Minibinder variants against ApaG

The target is the Co2+/Mg2+ efflux protein ApaG from Oceanospirillum: MTELTSPTTPEQPENVADLIAVSVEPRFIKAESSADKAQHVFSYRVTIKNGHASTVQVLGRYWKITDGNGSEEEVSGKGVVGEQPVIPSGEQYVYTSGAVFPTPIGFMQGHLELLDVDKGETFKVLVPTFRLAMPSILQ

The starting binder is: RNITAEEFLARLTPERRRELRKIIREGLESGDLKALFQRLADFARRNGIPESQYFDLGIQILKAYA

Modelled complex:
């Protein structure tokens, strides 16, 4: 990268959210039937790695949740499974949450809201769409 | 009318909310759904919920903590 001017070095991200790495590992747990209604239960493990120089704190999350019929729901609020973890620079936080769909496939997307503890500023970290699916439906 | 997870969670003390989160985390990490729902049912009973509402409330709670 030889075309950049002094004040815009390409190695520094413009958005602090790019320094936070979020990964999601969904897992199918079980399908249940109750009163003629299928319920497909998944867990998903979220790993939040802090590549920022500051300590950050997870304040909350927003999810748009779409089932296999295209029906959408939103979940938002303080915390992740009721916790607001503080993540020092270079460290990570791992948590597991669950999702329940009337269909054997569904999707989630959204963001986490974080606080830069050192600067007192909040920012959002996008979580790209991830799929939750029963293994059998993938055939 | 059955209680919603939002209404149920709002009336919990901080101590009981911490207990509920522990039940959820442990159950989801273990993958033992039967044990998870048994612990959720016991928690609901101890907090005044009628037995007929246990399963529906358990599903709603899981969705609320998504």
């Amino acid at each position: 990268m030889t075309e950049l001017t002094s004040p815009t070095t390409p190695e520094q991200p413009e958005n602090v959210a790019d320094l936070i790495a979020v990964s999601v590992e969904p897992r199918f747990i079980k399908a249940e039937s109750s009163a003629d209604k299928a319920q497909h239960v998944f867990s998903y493990r979220v790993t939040i790695k802090n590549g920022h120089a500051s300590t950050v704190q997870v304040l909350g999350r927003y999810w748009k949740i779409t089932d296999g019929n295209g029906s959408e729901e939103e979940v938002s609020g303080k915390g992740v499974v009721g916790e607001q973890p503080v993540i020092p620079s270079g460290e990570q936080y791992v948590y597991t949450s669950g999702a329940v769909f009337p269909t054997p496939i569904g999707f989630m997307q959204g963001h986490l809201e974080l606080l830069d503890v050192d600067k007192g500023e909040t920012f959002k970290v996008l979580v790209p769409t991830f799929r939750l699916a029963m293994p059998s439906i993938l055939q | 009318r059955n209680i919603t997870a939002e209404e149920f969670l709002a009336r919990l003390t901080p101590e009981r909310r911490r207990e509920l989160r522990k039940i959820i985390r442990e159950g989801l990490e273990s993958g033992d759904l039967k044990a998870l729902f048994q612990r959720l049912a016991d928690f609901a009973r101890r907090n005044g919920i009628p037995e007929s509402q246990y399963f529906d409330l358990g599903i709603q709670i899981l969705k609320a903590y998504a």

Every structure and outcome here is a computed prediction, with nothing measured in the lab.

Trial 1. Leu62Gln leaves us with a far weaker predicted binder. Leu62, in the binder's fourth helix, rests against Val100 on a target strand, whereas the glutamine variant cannot be placed reliably on the target. A polar amide is probably a poor partner for that hydrophobic side chain. The starting design remains the running best.

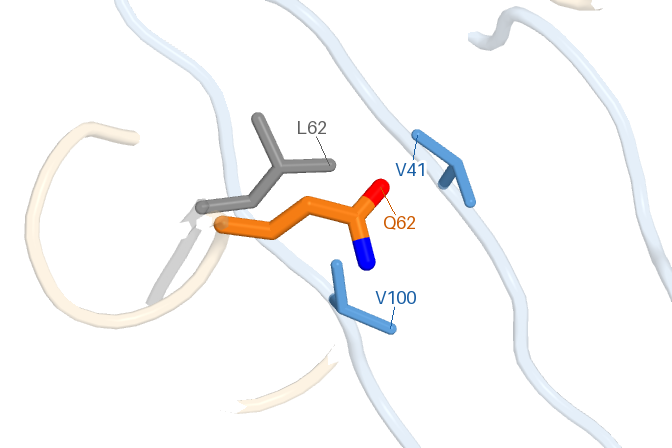
Leu62Gln overlaid on the earlier pose near target Val41 and Val100, with the old side chain gray, the new one orange and target residues blue. Throughout, dashed lines are the polar contacts of just the one model drawn; a bond that most other predictions lack is treated as absent in the text.

Trial 2. Carrying Arg21Met+Leu62Asp+Ala66Val, the binder is severely impaired in predicted binding relative to the running best. Arg21, in helix 2, forms a salt bridge with target Glu83. Ala66, the binder's last residue, touches target Val75 and makes a backbone hydrogen bond to target Arg61. The variant has no dependable pose. A charge beside target Val100 could be costly, but we cannot separate the three edits.

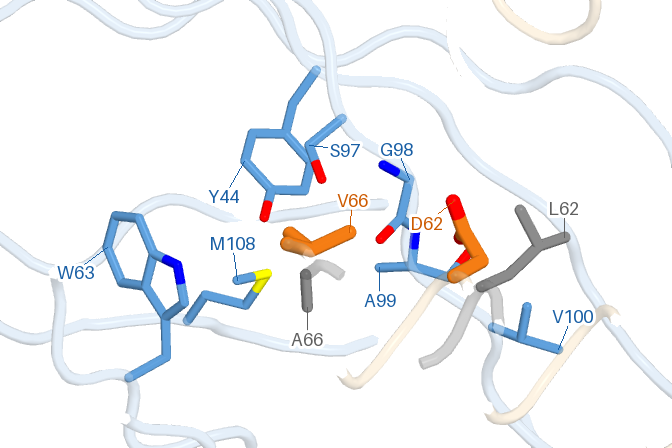
Ala66Val and Leu62Asp overlaid on the earlier pose, with target Tyr44, Trp63 and Val100.

Trial 3. In mutant Arg25Phe+Phe55Ala+Tyr65Leu, predicted target binding is diminished. Binder Arg25 only grazes target Glu83, but in helix 4, Phe55 meets target Ser34, and Tyr65 lies against target Val81 with a backbone hydrogen bond to target Ser97. The new contacts are uncertain, though losing two aromatic rings may remove useful packing surface.

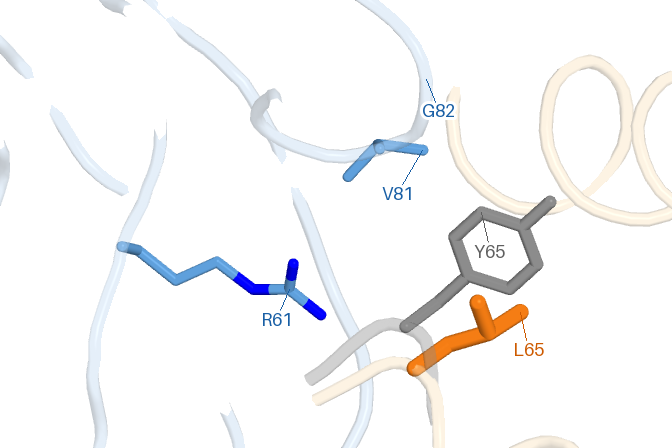
Tyr65Leu with target Arg61, Val81 and Gly82.

Trial 4. Consider Leu62His+Lys63Gly+Ala66Glu, which is expected to worsen binding greatly. Binder Leu62 and Lys63 both lean on target Val100, and no convincing arrangement emerges for their replacements. Histidine is more polar than leucine, glycine removes a side chain and tends to loosen helices, and glutamate adds bulk and charge at the tip. Any of these might contribute.

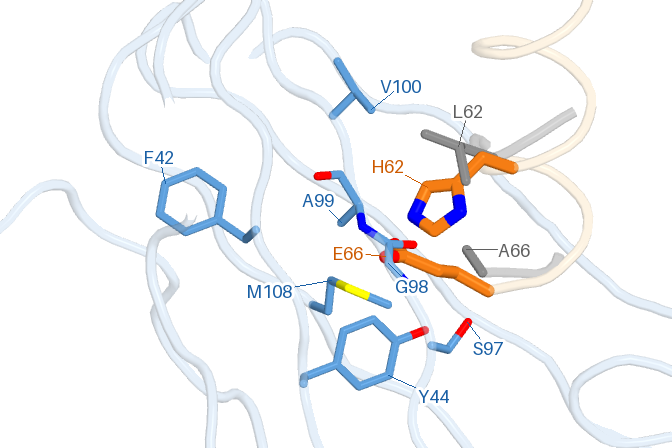
Ala66Glu and Leu62His overlaid on the earlier pose, with target Phe42, Tyr44 and Val100.

Trial 5. Leu62Asn+Ala64Glu+Ala66Asp leaves the binder much weaker in the prediction. In the running best, Ala64 and Ala66 both hydrogen-bond through their backbones to target Arg61. Acidic side chains might seem a natural match for that arginine, but backbone bonds do not require them, and the variant finds no clear placement. Making this nonpolar stretch so polar plausibly spoils its packing.

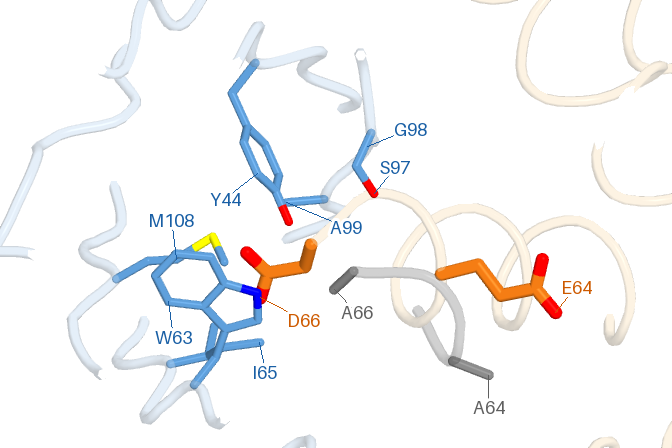
Ala66Asp and Ala64Glu overlaid on the earlier pose, with target Tyr44, Trp63 and Ile65.

Trial 6. With Glu29Lys+Ala64Leu+Tyr65Asn, the binder is impaired in computed binding against the running best. The edits reverse the charge of Glu29, which touches target Thr96 from helix 2, enlarge binder Ala64, and remove the ring that covers target Val81. We have no trustworthy new contacts. As in trial 3, losing Tyr65 accompanies a decline, but neither trial isolates it.

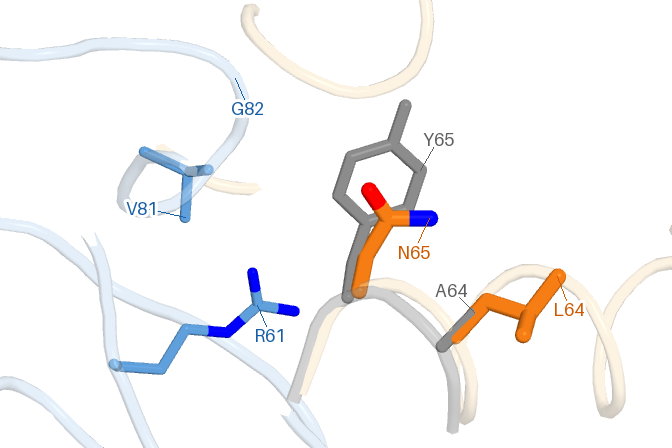
Tyr65Asn and Ala64Leu with target Arg61, Val81 and Gly82.

Trial 7. The mutant is Ala66Ser, and modelled target binding is reduced. Serine adds only a hydroxyl to the methyl group beside target Val75, yet the binding geometry becomes uncertain. Its backbone could in principle still bond to target Arg61, so the likely problem is polarity or slight extra bulk in a snug, nonpolar spot.

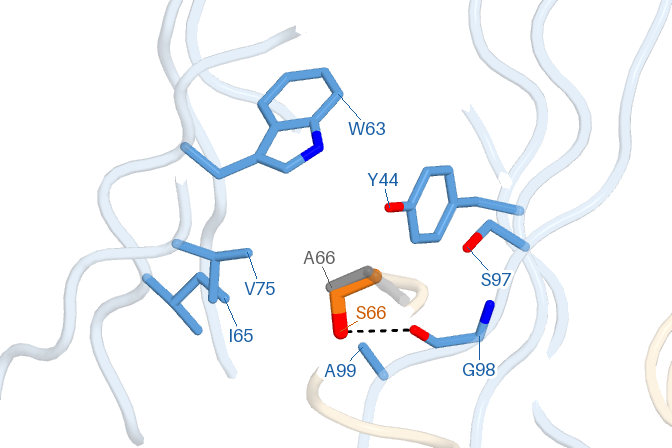
Ala66Ser with target Tyr44, Trp63, Ile65 and Val75.

Trial 8. Take Leu28Arg+Tyr65Leu+Ala66Gln, which is predicted to worsen binding sharply. Leu28, in binder helix 2, lies across target Ser43, Ser97 and Gly98, small strand residues that let a side chain approach the sheet closely. Arginine may be hard to bury there, but the pose is unresolved and the binder's last two residues change as well.

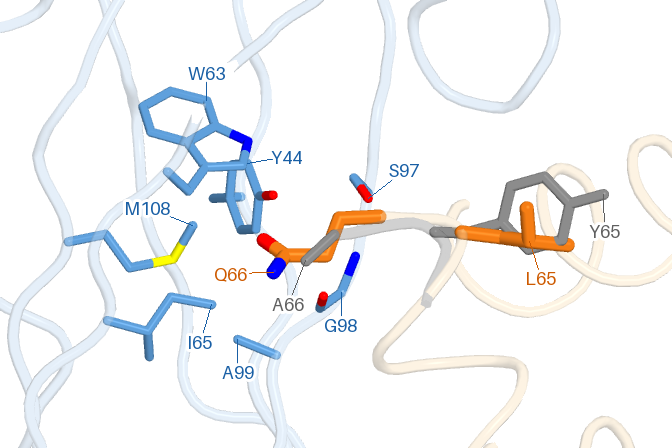
Ala66Gln and Tyr65Leu overlaid on the earlier pose, with target Tyr44, Trp63 and Ser97.

Trial 9. Ala66Ile makes for a far weaker predicted binder. Alanine's contacts with target Val75 and Arg61 give way to an ill-defined complex. Isoleucine is hydrophobic, so polarity alone cannot explain this position's sensitivity. Together with serine, it suggests that the binder's tip has very little room.

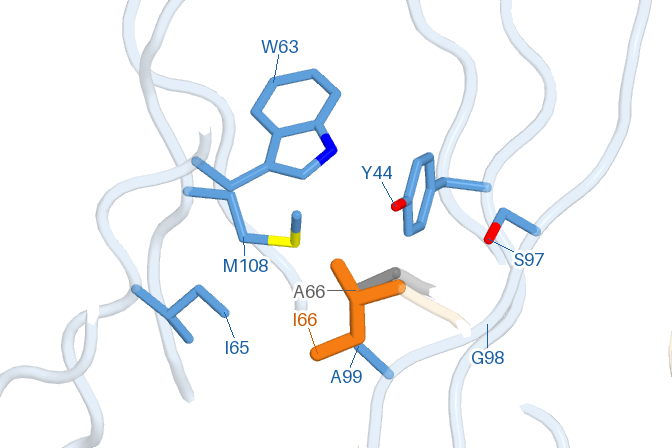
Ala66Ile with target Tyr44, Trp63, Ile65 and Met108.

Trial 10. Carrying Leu62Ile, the binder is improved in predicted binding over the running best. Isoleucine keeps leucine's contact with target Val100 and also reaches target Gly98, while next door, binder Lys63 gains a salt bridge with target Glu73. Branching closer to the backbone seems to fit the strand better while keeping the hydrophobic character that glutamine lacks. This edit is carried forward.

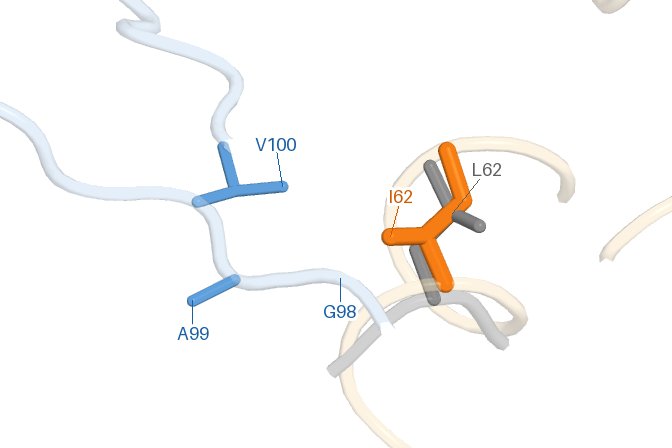
Leu62Ile with target Gly98, Ala99 and Val100.

Trial 11. For mutant Ile24Leu+Glu29Gln+Phe55Tyr, computed target binding is greatly enhanced. Binder position 24, in helix 2, has no consistent target contact before or after. Gln29 still touches target Thr96 but loses the backbone hydrogen bond to target Arg27 that Glu29 makes in the running best. Tyr55 meets target Ser34 as phenylalanine does, now with a hydroxyl available for hydrogen bonding. These contacts do not explain the gain, and no single edit can claim it. All three join the running best.

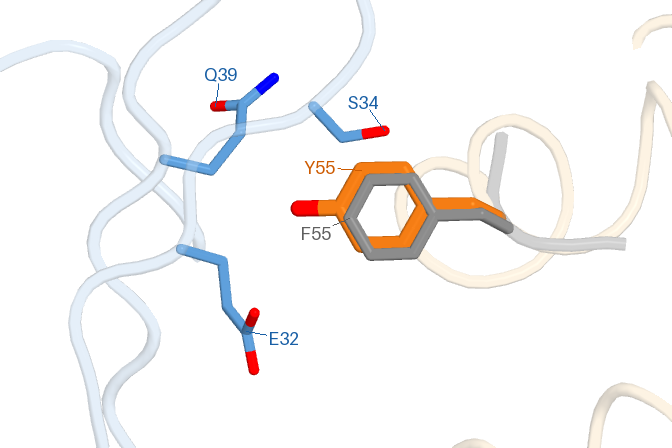
Phe55Tyr with target Glu32, Ser34 and Gln39.

Trial 12. Consider Lys63Trp, which is expected to weaken binding severely. This binder lysine does two jobs: its hydrocarbon stem lies against target Val100 and its charged end pairs with target Glu73. The tryptophan variant cannot be positioned with confidence. Its ring cannot supply the salt bridge and may also be too bulky.

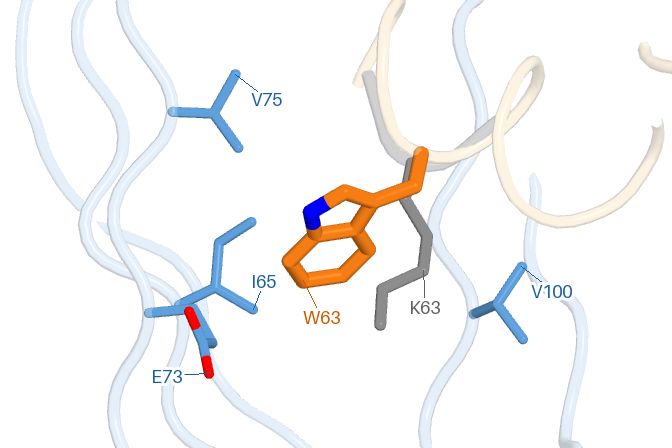
Lys63Trp with target Ile65, Glu73, Val75 and Val100.

Trial 13. Leu28Val+Tyr55Asp+Ala66Ile leaves a much weaker binder, as modelled. Valine shortens the side chain that reaches target Ser97 and Gly98, and aspartate removes the ring beside target Ser34. No reliable contacts replace them. Since Ala66Ile alone causes a large decline in trial 9, we learn little about the other two edits.

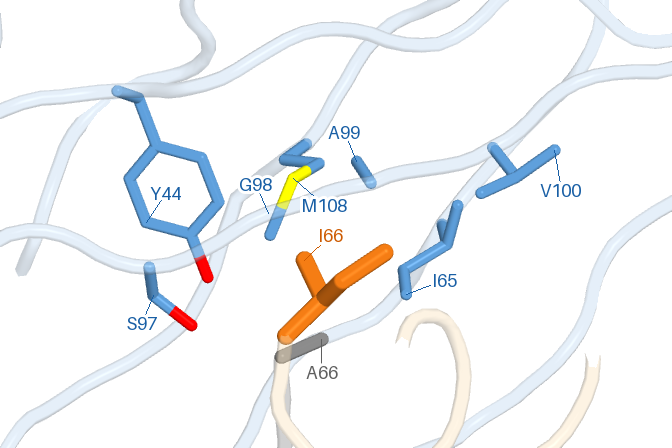
Ala66Ile overlaid on the earlier pose, with target Tyr44, Ile65 and Met108.

Trial 14. Bearing Ala66Phe, the binder is heavily impaired in predicted binding compared with the running best. Where alanine tucks against target Val75, phenylalanine yields no settled pose. The ring probably crowds the site and may pull the binder's backbone away from target Arg61, in keeping with every other enlargement tried here.

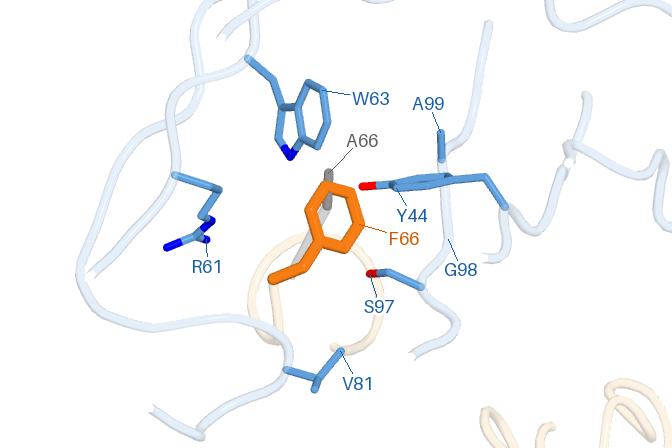
Ala66Phe with target Tyr44, Arg61, Trp63 and Val81.

Trial 15. In mutant Arg21Glu, predicted target binding is strongly enhanced. Binder Arg21 touches target Val81 and Gly82 and pairs with target Glu83, whereas glutamate keeps only the Gly82 contact. However, binder Arg25, one helical turn away, gains a hydrogen bond to the backbone of target Val81. Perhaps replacing a neighboring positive charge with a negative one helps Arg25 settle against this loop, outweighing the lost salt bridge. The edit is carried forward.

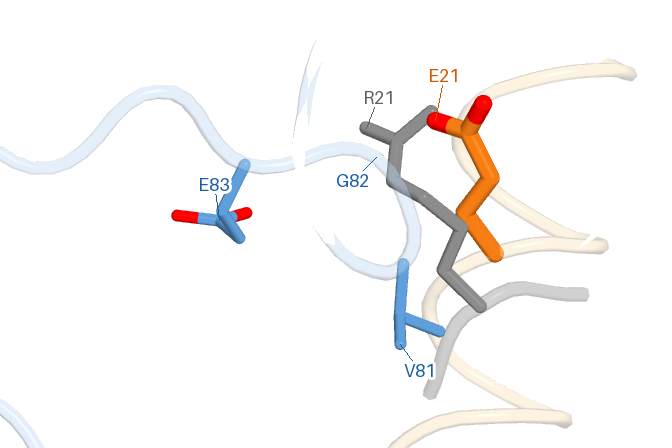
Arg21Glu with target Val81, Gly82 and Glu83.

Trial 16. Take Ser30Val, which is predicted to leave binding about the same. Ser30, in binder helix 2, only brushes target Arg27, and valine makes no lasting target contact. The position appears too peripheral for this swap to matter, and the running best keeps its serine.

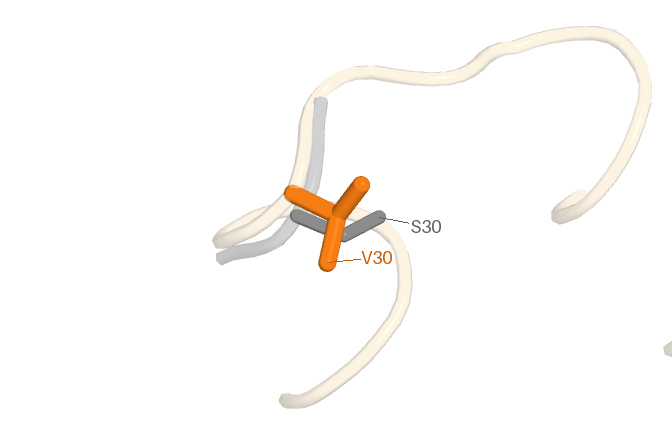
Ser30Val, with no target residue near enough to be drawn.

The best design of the series carries Arg21Glu+Ile24Leu+Glu29Gln+Phe55Tyr+Leu62Ile. It has a confidently modelled interface and ranks far above the start in predicted binding.

Its sequence is: RNITAEEFLARLTPERRRELEKILREGLQSGDLKALFQRLADFARRNGIPESQYYDLGIQIIKAYA

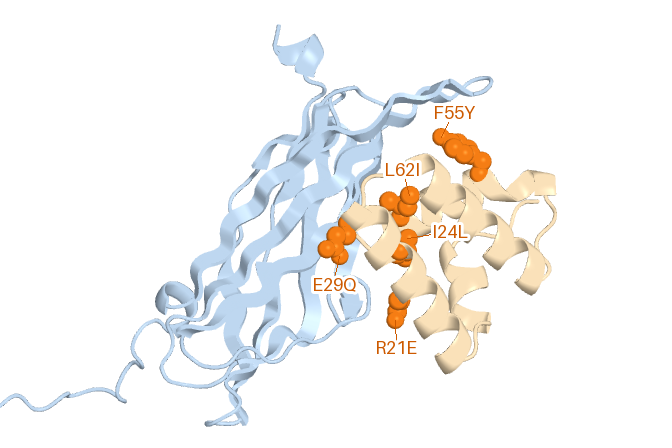
The whole final complex, with the target pale blue, the binder pale orange and side chains that differ from the start as orange spheres.

So what does ApaG want from a binder? The predictions favor close nonpolar packing against its strands. Binder Leu28 covers target Thr96, Ser97 and Gly98, and binder Leu33 meets target Ile29, Lys30 and Val41. Binder Ile59, Ile62 and Lys63 gather around target Val100, while binder Tyr65 rests on target Val81. Backbone hydrogen bonds tie the binder's last three residues to target Arg61 and Ser97.

Single edits give the clearest preferences in the binder: isoleucine at 62, lysine at 63 opposite target Glu73, a small alanine at 66, and glutamate over arginine at 21. In the final model, binder Arg25 engages target Val81 and Glu83, Tyr55 hydrogen-bonds to target Glu32, and Asp56 pairs with target Lys37, although none of these three is tested alone.

The predictions argue against a polar residue at 62, tryptophan at 63 and anything larger than alanine at 66. More tentatively, because the evidence comes from combined edits, they favor keeping leucine at 28 and aromatic rings at 55 and 65.